The target was a methyltransferase family protein, or possibly one domain of it, from an unclassified Rhizobium. The site bound in the models by an antibody Fv consisted largely of loops and adjoining strands.

Target sequence: MPGRGFDLWYSRLVLQHNPPPVTLSILEKAFSGLPPHGVAIVHVRTHEDGYSFKVADYLKGGFKLDMEMHSTPQHSILELADKTGCRLFELHEEPGHIDNVTSIFVFVKK

Starting Fv: VH: EVQLQQSGPELVKPGASVKISCKASGYDFDTFSINWVKQSHGKSLEWIGNILIALDRISYNQKFKGKATLTVDKSSTTAYMELRSLTSEDSAVYYCTRKWKPGSGDAYWGQGTTLTVSS VL: DIVMTQSHKFMSTSVGDRVSITCKASQDIGDYLAWYQQKPGQSPKLLIYSASNRATGVPDRFTGSGSGTDFTFTISSVQAEDLAVYYCQQTEAFPITFGGGTKLEIK

Folding the sequences together gives this model.
């Protein structure tokens, strides 16, 4: 309904298939594009034990047909949201496997 | 070289508390969790809990809630386990350990810290 | 809690023999199963992770198999230095749990 909604940006379990710099670039555009009171819901892998991203190692891997899996650090997502004027409203970690964490972030543009 | 160096043996009286340290070196401390394991004499291994350092998340075995407190100091790359209200049942060897990452099989265990609780 | 059962507390064998140690989980744990060796006075050492993958530097005589609830650890030709206690560990769910251990004795 016109005049009663607010803008919503939503991503569920797709961002983790991008290397962290790409994920953060996508999130920066999404957060910067939200109007006041707009909402972003981000559902993404934030940790896997022993995971670290290095550009040189990634570029050596070449082309793969299988879907890639990456983790984007929680602190990076929170810092980016703050930088772009978004407030964290809720953060929920999914129940999951002991070696990895997937989280749901609810951000609201100030 | 990855190393987990634990503090030395402890001899303590019942009712006291002890804090065991686990100094990590040779890897990026924040990229792995640290697990703590108890081994009583003649018994199997018991998982106490872990701390997922990147997220400051602590998971305890329910058996050790109220007994053990897990902390880290990121600046010194050191994990700590405090055991409180000690009894003779707490006498054991305690290990810190870092699990392997998938594909590498590189797991590391501290040398163990022997705790003896004696009157 | 997921209970890990090693049915034999002791096993006696001779150098050169093939020995298998079993571990049963109280529920399906997929392949989230590890095997450790602990020699007297030492910390546990990882031998097998993800049910069947050898850890770095572990000799080929050590193998693991199984998935779900039934797992087997095999030493194809026992050596004198294999005198140890062997533990299985599940890492499917918290709390992480270990089997009771199987002590391998060399005649």
């Amino acid at each position: 309904m016109p005049g009663r909604g607010f803008d919503l940006w939503y991503s569920r379990l797709v961002l983790q298939h991008n290397p962290p710099p790409v994920t953060l670039s996508i999130l920066e555009k999404a957060f910067s594009g939200l109007p006041p009171h707009g909402v972003a819901i981000v559902h993404v892998r934030t940790h896997e034990d022993g995971y670290s991203f290095k550009v040189a190692d990634y570029l050596k891997g070449g082309f793969k047909l299988d879907m890639e899996m990456h983790s984007t650090p929680q602190h990076s997502i929170l810092e980016l949201a703050d930088k772009t004027g978004c407030r964290l409203f809720e953060l929920h970690e999914e129940p999951g496997h002991i070696d990895n964490v997937t989280s749901i972030f609810v951000f609201v543009k100030k | 070289e990855v190393q987990l160096q634990q503090s030395g043996p402890e001899l303590v009286k019942p009712g006291a508390s002890v804090k065991i340290s686990c100094k990590a070196s040779g890897y990026d401390f924040d990229t792995f969790s640290i697990n703590w394991v108890k081994q009583s004499h003649g018994k199997s291994l018991e998982w106490i809990g872990n701390i997922l350092i990147a997220l400051d998340r602590i998971s305890y075995n329910q058996k050790f809630k109220g007994k053990a407190t897990l902390t880290v100091d990121k600046s010194s790359t050191t994990a700590y386990m405090e055991l409180r209200s000690l009894t003779s049942e707490d006498s054991a060897v305690y290990y810190c350990t870092r699990k392997w990452k998938p594909g590498s099989g590189d797991a590391y265990w501290g040398q163990g810290t022997t705790l003896t609780v004696s009157s | 809690d997921i209970v890990m059962t090693q049915s034999h507390k002791f096993m006696s064998t001779s150098v050169g023999d093939r020995v298998s140690i079993t571990c049963k989980a109280s529920q399906d744990i997929g392949d989230y199963l590890a095997w450790y060796q602990q020699k007297p006075g030492q910390s546990p050492k990882l031998l097998i992770y993800s049910a069947s993958n050898r850890a770095t530097g572990v000799p080929d005589r050590f193998t693991g198999s199984g998935s779900g609830t039934d797992f087997t650890f095999t030493i194809s030709s026992v050596q004198a230095e294999d005198l140890a206690v062997y533990y299985c560990q599940q890492t499917e769910a918290f709390p992480i749990t270990f089997g009771g251990g199987t002590k391998l004795e060399i005649k």

All structures and effects on binding were computed, and none was tested experimentally. Numbering is sequential along each chain rather than by an antibody scheme. Binder residues carry VH or VL, and unprefixed residues belong to the target. The starting Fv, the initial lead, placed CDR-H1 against D49 and G50 and CDR-L3 against I98.

The first variant was VH T31H/R57Q with VL T91V. VH T31 had packed on G50 and hydrogen-bonded to it through the backbone, VH R57 had formed a salt bridge with E93, and VL T91 had packed on I98. Grafting these mutations onto the current lead left its predicted grip about the same, and they were not kept. The backbone bond and I98 packing persisted, while the salt bridge disappeared, suggesting that it was dispensable.

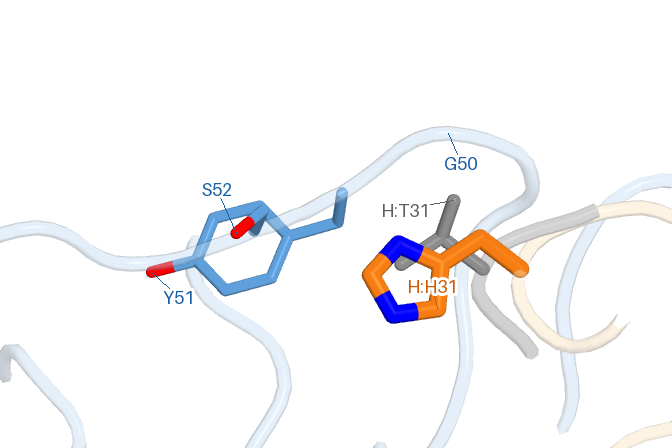
VH T31H beside G50, Y51 and S52, with the old side chain gray, the new one orange and target residues blue. Dashes in these pictures mark polar contacts in a single prediction; a bond that most other predictions lack is treated as absent in the text.

VH F32L/L55F replaced residues that had packed on D49 and G50, and on Q74 and V101, respectively. The pair probably impaired binding. No reliable pose emerged, so the lost ring at VH 32 could not be distinguished from the added bulk at VH 55 as a cause.

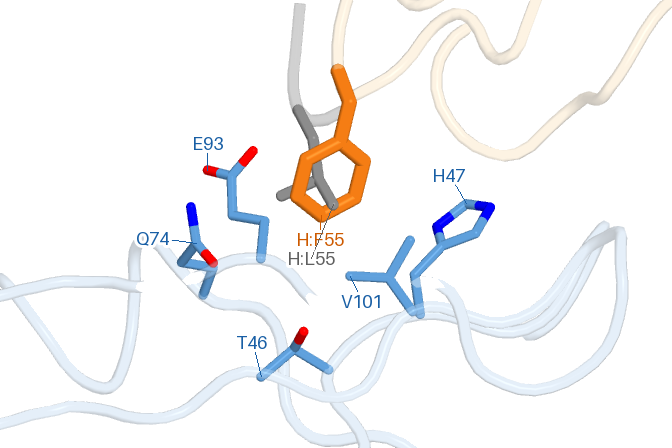
VH L55F with H47, Q74, E93 and V101.

VH F32Y was combined with VL G30R/A93E. VH F32 had packed on D49 and G50, VL G30 had made no steady contact, and VL A93 had grazed I98. This variant was expected to bind more strongly and became the current lead. The tyrosine preserved the packing, VL R30 and VL E93 lightly touched H97 and I98, respectively, and VH K101 gained packing on D49. These small changes did not reveal which mutation helped.

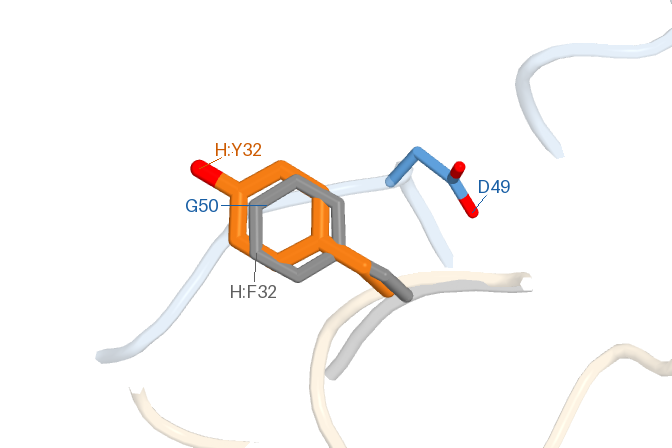
VH F32Y with D49 and G50.

VH Y32F/K99A with VL F94I altered the ring against D49 and G50, the lysine that paired with D99 and packed on I98, and another ring on I98. In this binder, the combination was a predicted setback. VH F32 and VL I94 still packed, but VH A99 made no steady contact, and packing by VH T31 on G50 and VH L55 on Q74 was lost. Removing the charge partner of D99 was a plausible, though not isolated, cause.

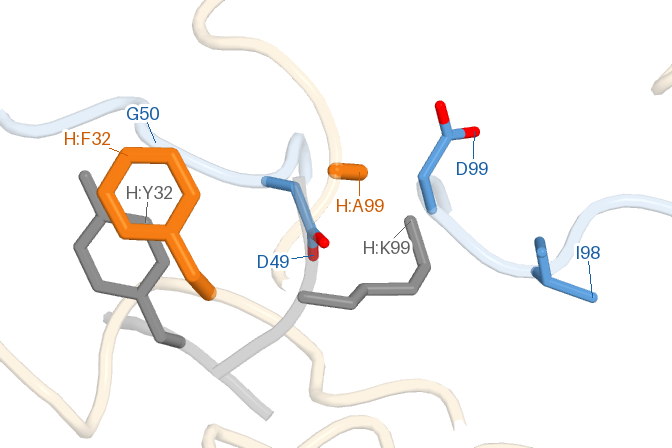
VH Y32F/K99A with D49, G50, I98 and D99.

VH A54Y with VL T91S changed an alanine that had grazed H47 and a threonine with a backbone hydrogen bond to H97. The variant was modeled as a better binder and became the current lead. VH Y54 and VH L55 now packed on H47, whereas VL S91 only brushed H97 and I98. Covering the histidine with an aromatic ring may have outweighed the packing lost by VH Y32 on D49 and VH L55 on Q74 and V101.

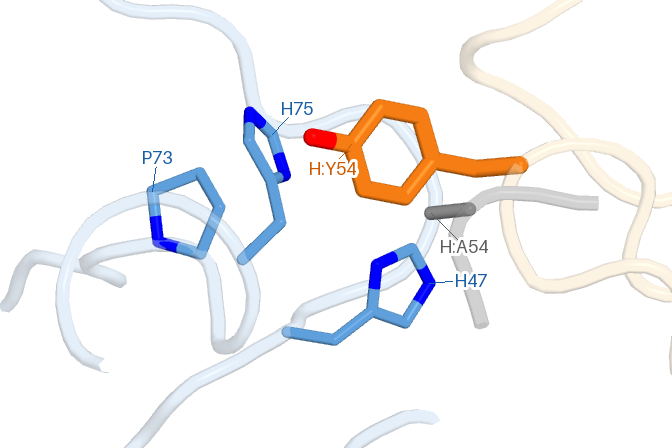
VH A54Y with H47, P73 and H75.

Next came VH T31I with VL E93S, at the backbone bond to G50 and a marginal contact with I98. Predicted binding held, and the lead was unchanged. VH I31 added packing on G50 and kept the bond, which needs no particular side chain, while VL S93 remained peripheral.

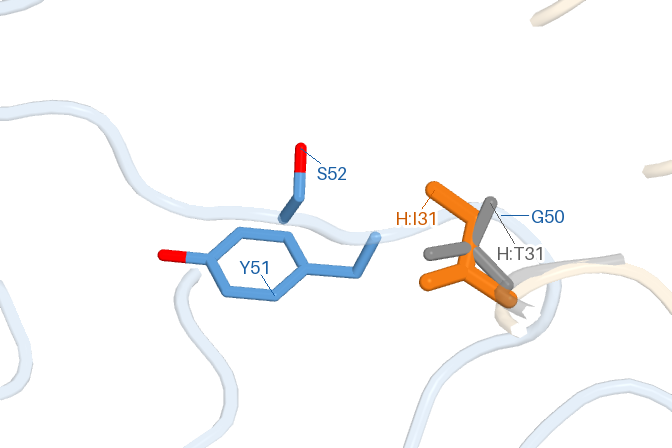
VH T31I with G50, Y51 and S52.

VL R30Y/F94S replaced an arginine that had skimmed H97 and a phenylalanine packed on I98. These mutations greatly loosened the modeled grip. VL Y30 made no steady contact, and VL S94 traded the packing for a backbone hydrogen bond with G96. A small polar residue was probably poor cover for the hydrophobic I98.

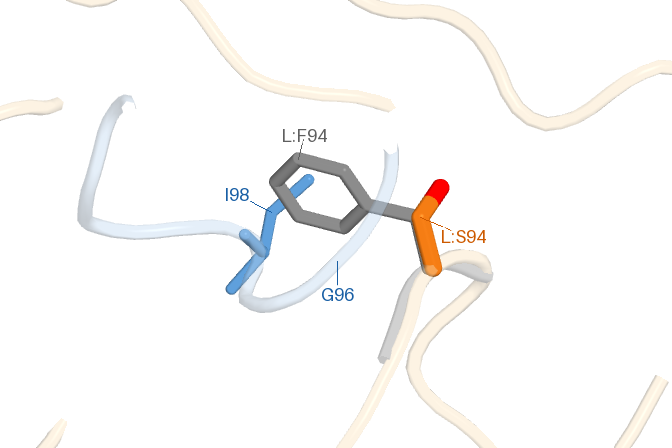
VL F94S with G96 and I98, with the previous binder superimposed on the new pose.

VH S33D was paired with VL R30S. VH S33 had hydrogen-bonded to D49 through both backbone and side chain, and VL R30 had lain at the edge of H97. The pair probably impaired binding severely. No dependable pose was obtained, but a carboxylate in place of the hydroxyl would be expected to repel D49.

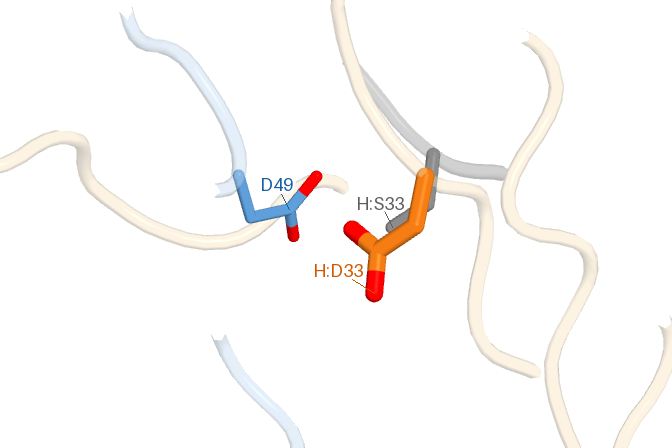
VH S33D with D49.

VH S33R/R57W changed the serine bonded to D49 and the arginine paired with E93. Much weaker binding was expected of this variant, and its pose was unresolved. Although arginine complements aspartate in charge, it may have been too large here. The tryptophan could also have contributed.

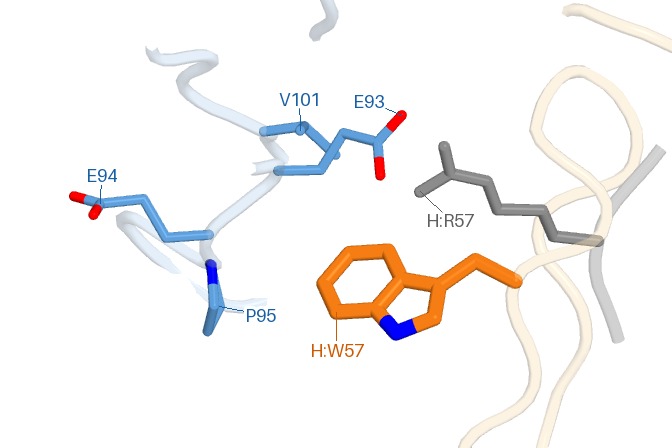
VH R57W with E93, E94, P95 and V101.

VH Y32L/L52F replaced the ring on G50 and a leucine that had grazed H47. The combination was a large predicted setback, with no trustworthy pose. Both variants with leucine at VH 32 had now fared poorly, hinting that a flat ring better suited the exposed backbone of glycine.

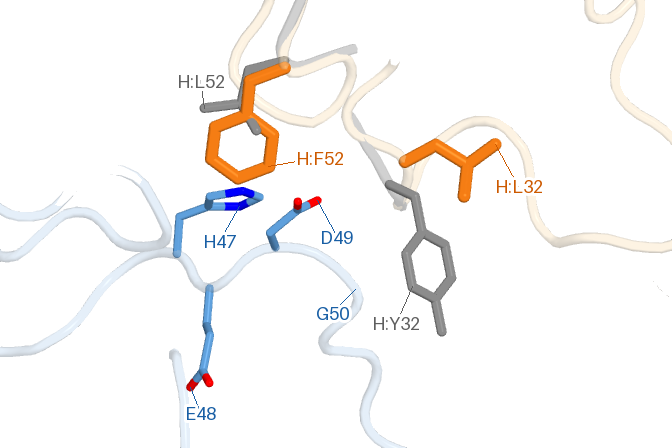
VH Y32L/L52F with H47, E48, D49 and G50, with the variant superimposed on the earlier pose.

VH L55W/K99E with VL R30M altered the packing on H47, the salt bridge to D99 and a slight contact with H97. The variant was computed to be a far worse binder and could not be placed reliably. Glutamate facing D99 would turn attraction into repulsion, although tryptophan might also have crowded the H47 region.

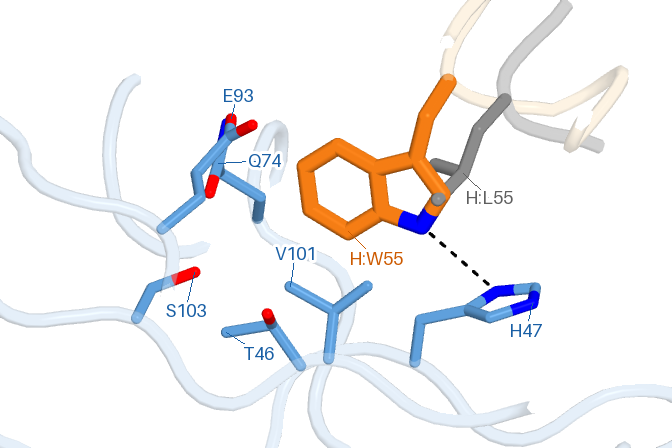
VH L55W with H47, Q74, E93 and V101.

VH Y32Q with VL S91L changed the ring on G50 and a serine that had brushed H97 and I98. Predicted binding worsened sharply. Yet VH Q32 packed on and hydrogen-bonded to D49 and G50, VL L91 packed on I98, and VL L91 and VL E92 made backbone hydrogen bonds to H97. VH L55 shifted from H47 to V101, VH K101 packed on G50, and VH R57 lost its salt bridge. The contacts did not readily explain so large a decline.

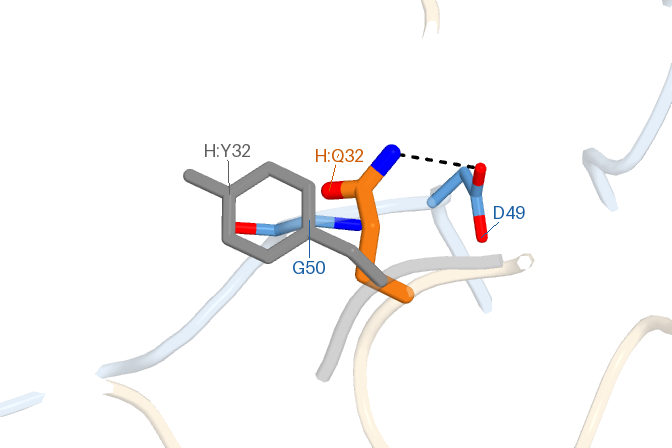
VH Y32Q with D49 and G50.

VL S91M/F94M replaced that same serine and the phenylalanine on I98. The mutations left the modeled grip essentially unchanged and were not retained. Both methionines packed on I98, suggesting that hydrophobic cover there need not be aromatic.

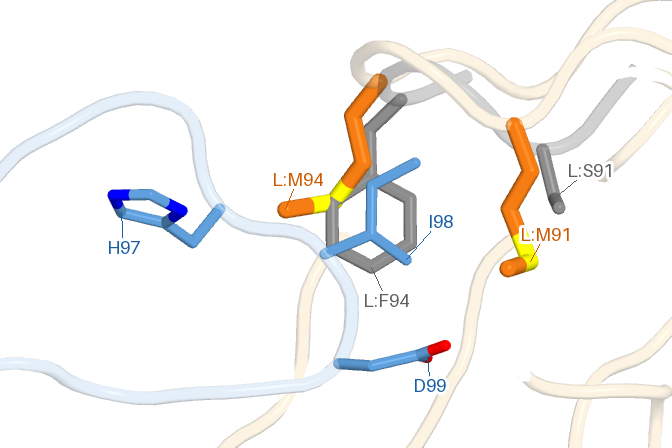
VL S91M/F94M with H97, I98 and D99.

VL R30K/E92D exchanged residues that had lightly touched H97 and, for the glutamate, I98. The pair probably made little difference to binding, and the lead stood. VL K30 had no steady contact and VL D92 stayed marginal, consistent with tolerance of charge-preserving changes at the rim.

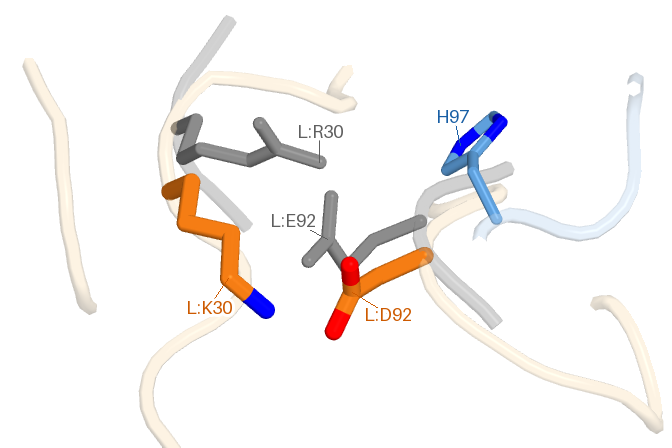
VL R30K/E92D with H97.

VH L52R was combined with VL Y32W, at residues that had grazed H47 and packed on H97, respectively. The variant was expected to bind more strongly and became the current lead. VL W32 packed on both H97 and D99, while VH R52 merely brushed I98. The broader indole ring offered a likely explanation, although the arginine was not tested separately.

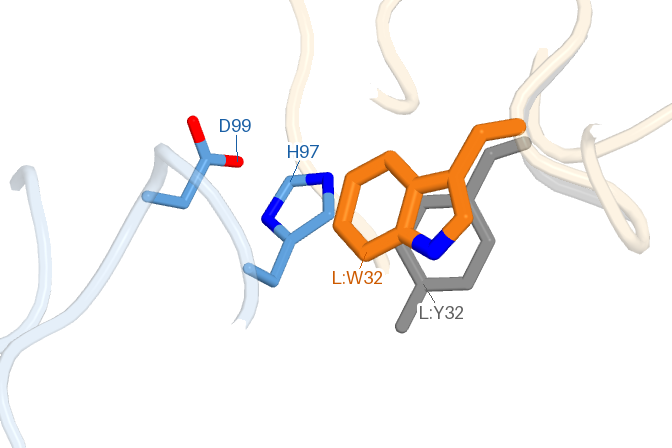
VL Y32W with H97 and D99.

VH Y32T/S33H changed the neighboring residues that had packed on G50 and hydrogen-bonded to D49. Introduced together, they were a major setback for predicted binding. No credible pose remained, possibly because threonine covered too little of G50 or histidine was too bulky beside D49.

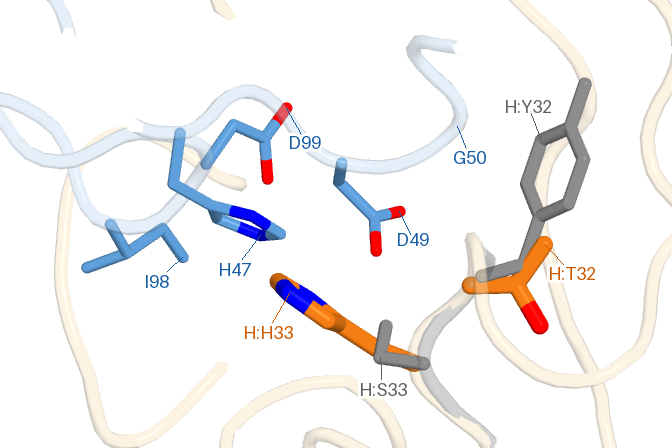
VH Y32T/S33H with H47, D49, G50, I98 and D99, with the variant superimposed on the earlier pose.

VH Y32L with VL R30H replaced the ring on G50 and the arginine bordering H97. The variant was modeled as a far worse binder, with no settled pose. Leucine at VH 32 had now accompanied a decline with three different partners, making it the likelier cause.

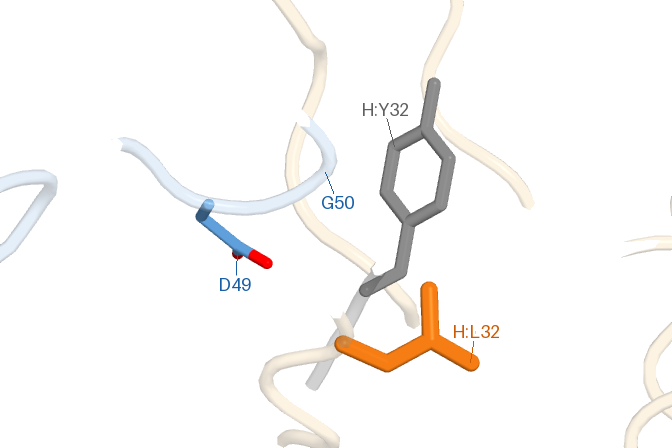
VH Y32L with D49 and G50.

The best design overall carried VH F32Y/L52R/A54Y and VL G30R/Y32W/T91S/A93E. It was predicted to bind far better than the starting Fv, with moderate confidence in the modeled interface.

Final Fv: VH: EVQLQQSGPELVKPGASVKISCKASGYDFDTYSINWVKQSHGKSLEWIGNIRIYLDRISYNQKFKGKATLTVDKSSTTAYMELRSLTSEDSAVYYCTRKWKPGSGDAYWGQGTTLTVSS VL: DIVMTQSHKFMSTSVGDRVSITCKASQDIRDWLAWYQQKPGQSPKLLIYSASNRATGVPDRFTGSGSGTDFTFTISSVQAEDLAVYYCQQSEEFPITFGGGTKLEIK

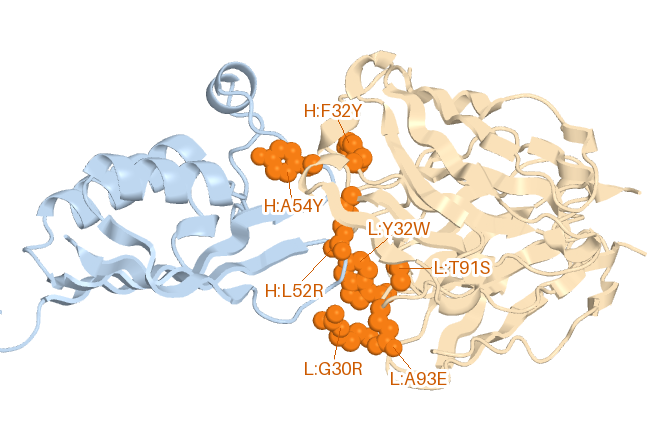
The final complex, with the target pale blue, the binder pale orange and side chains that differ from the start as orange spheres.

Because mutations were always combined, the preferences at individual positions remained inferences. At the D49 and G50 loop, the predictions favored an aromatic ring at VH 32 and a small hydrogen-bonding serine at VH 33. At the loop from H97 to D99, they favored tryptophan at VL 32, lysine at VH 99 opposite D99, and hydrophobic cover of I98 by VL F94 and VL I96, with methionine tolerated at VL 94. They also favored tyrosine at VH 54, which packed on H47 and P73 in the final model, beside leucine at VH 55. VH 31 and VL 93 accepted other side chains, and the salt bridge from VH R57 to E93 appeared optional. The predictions argued against nonaromatic residues at VH 32, bulk at VH 33 or VH 55, acidic residues facing D49 or D99, and a small polar residue at VL 94.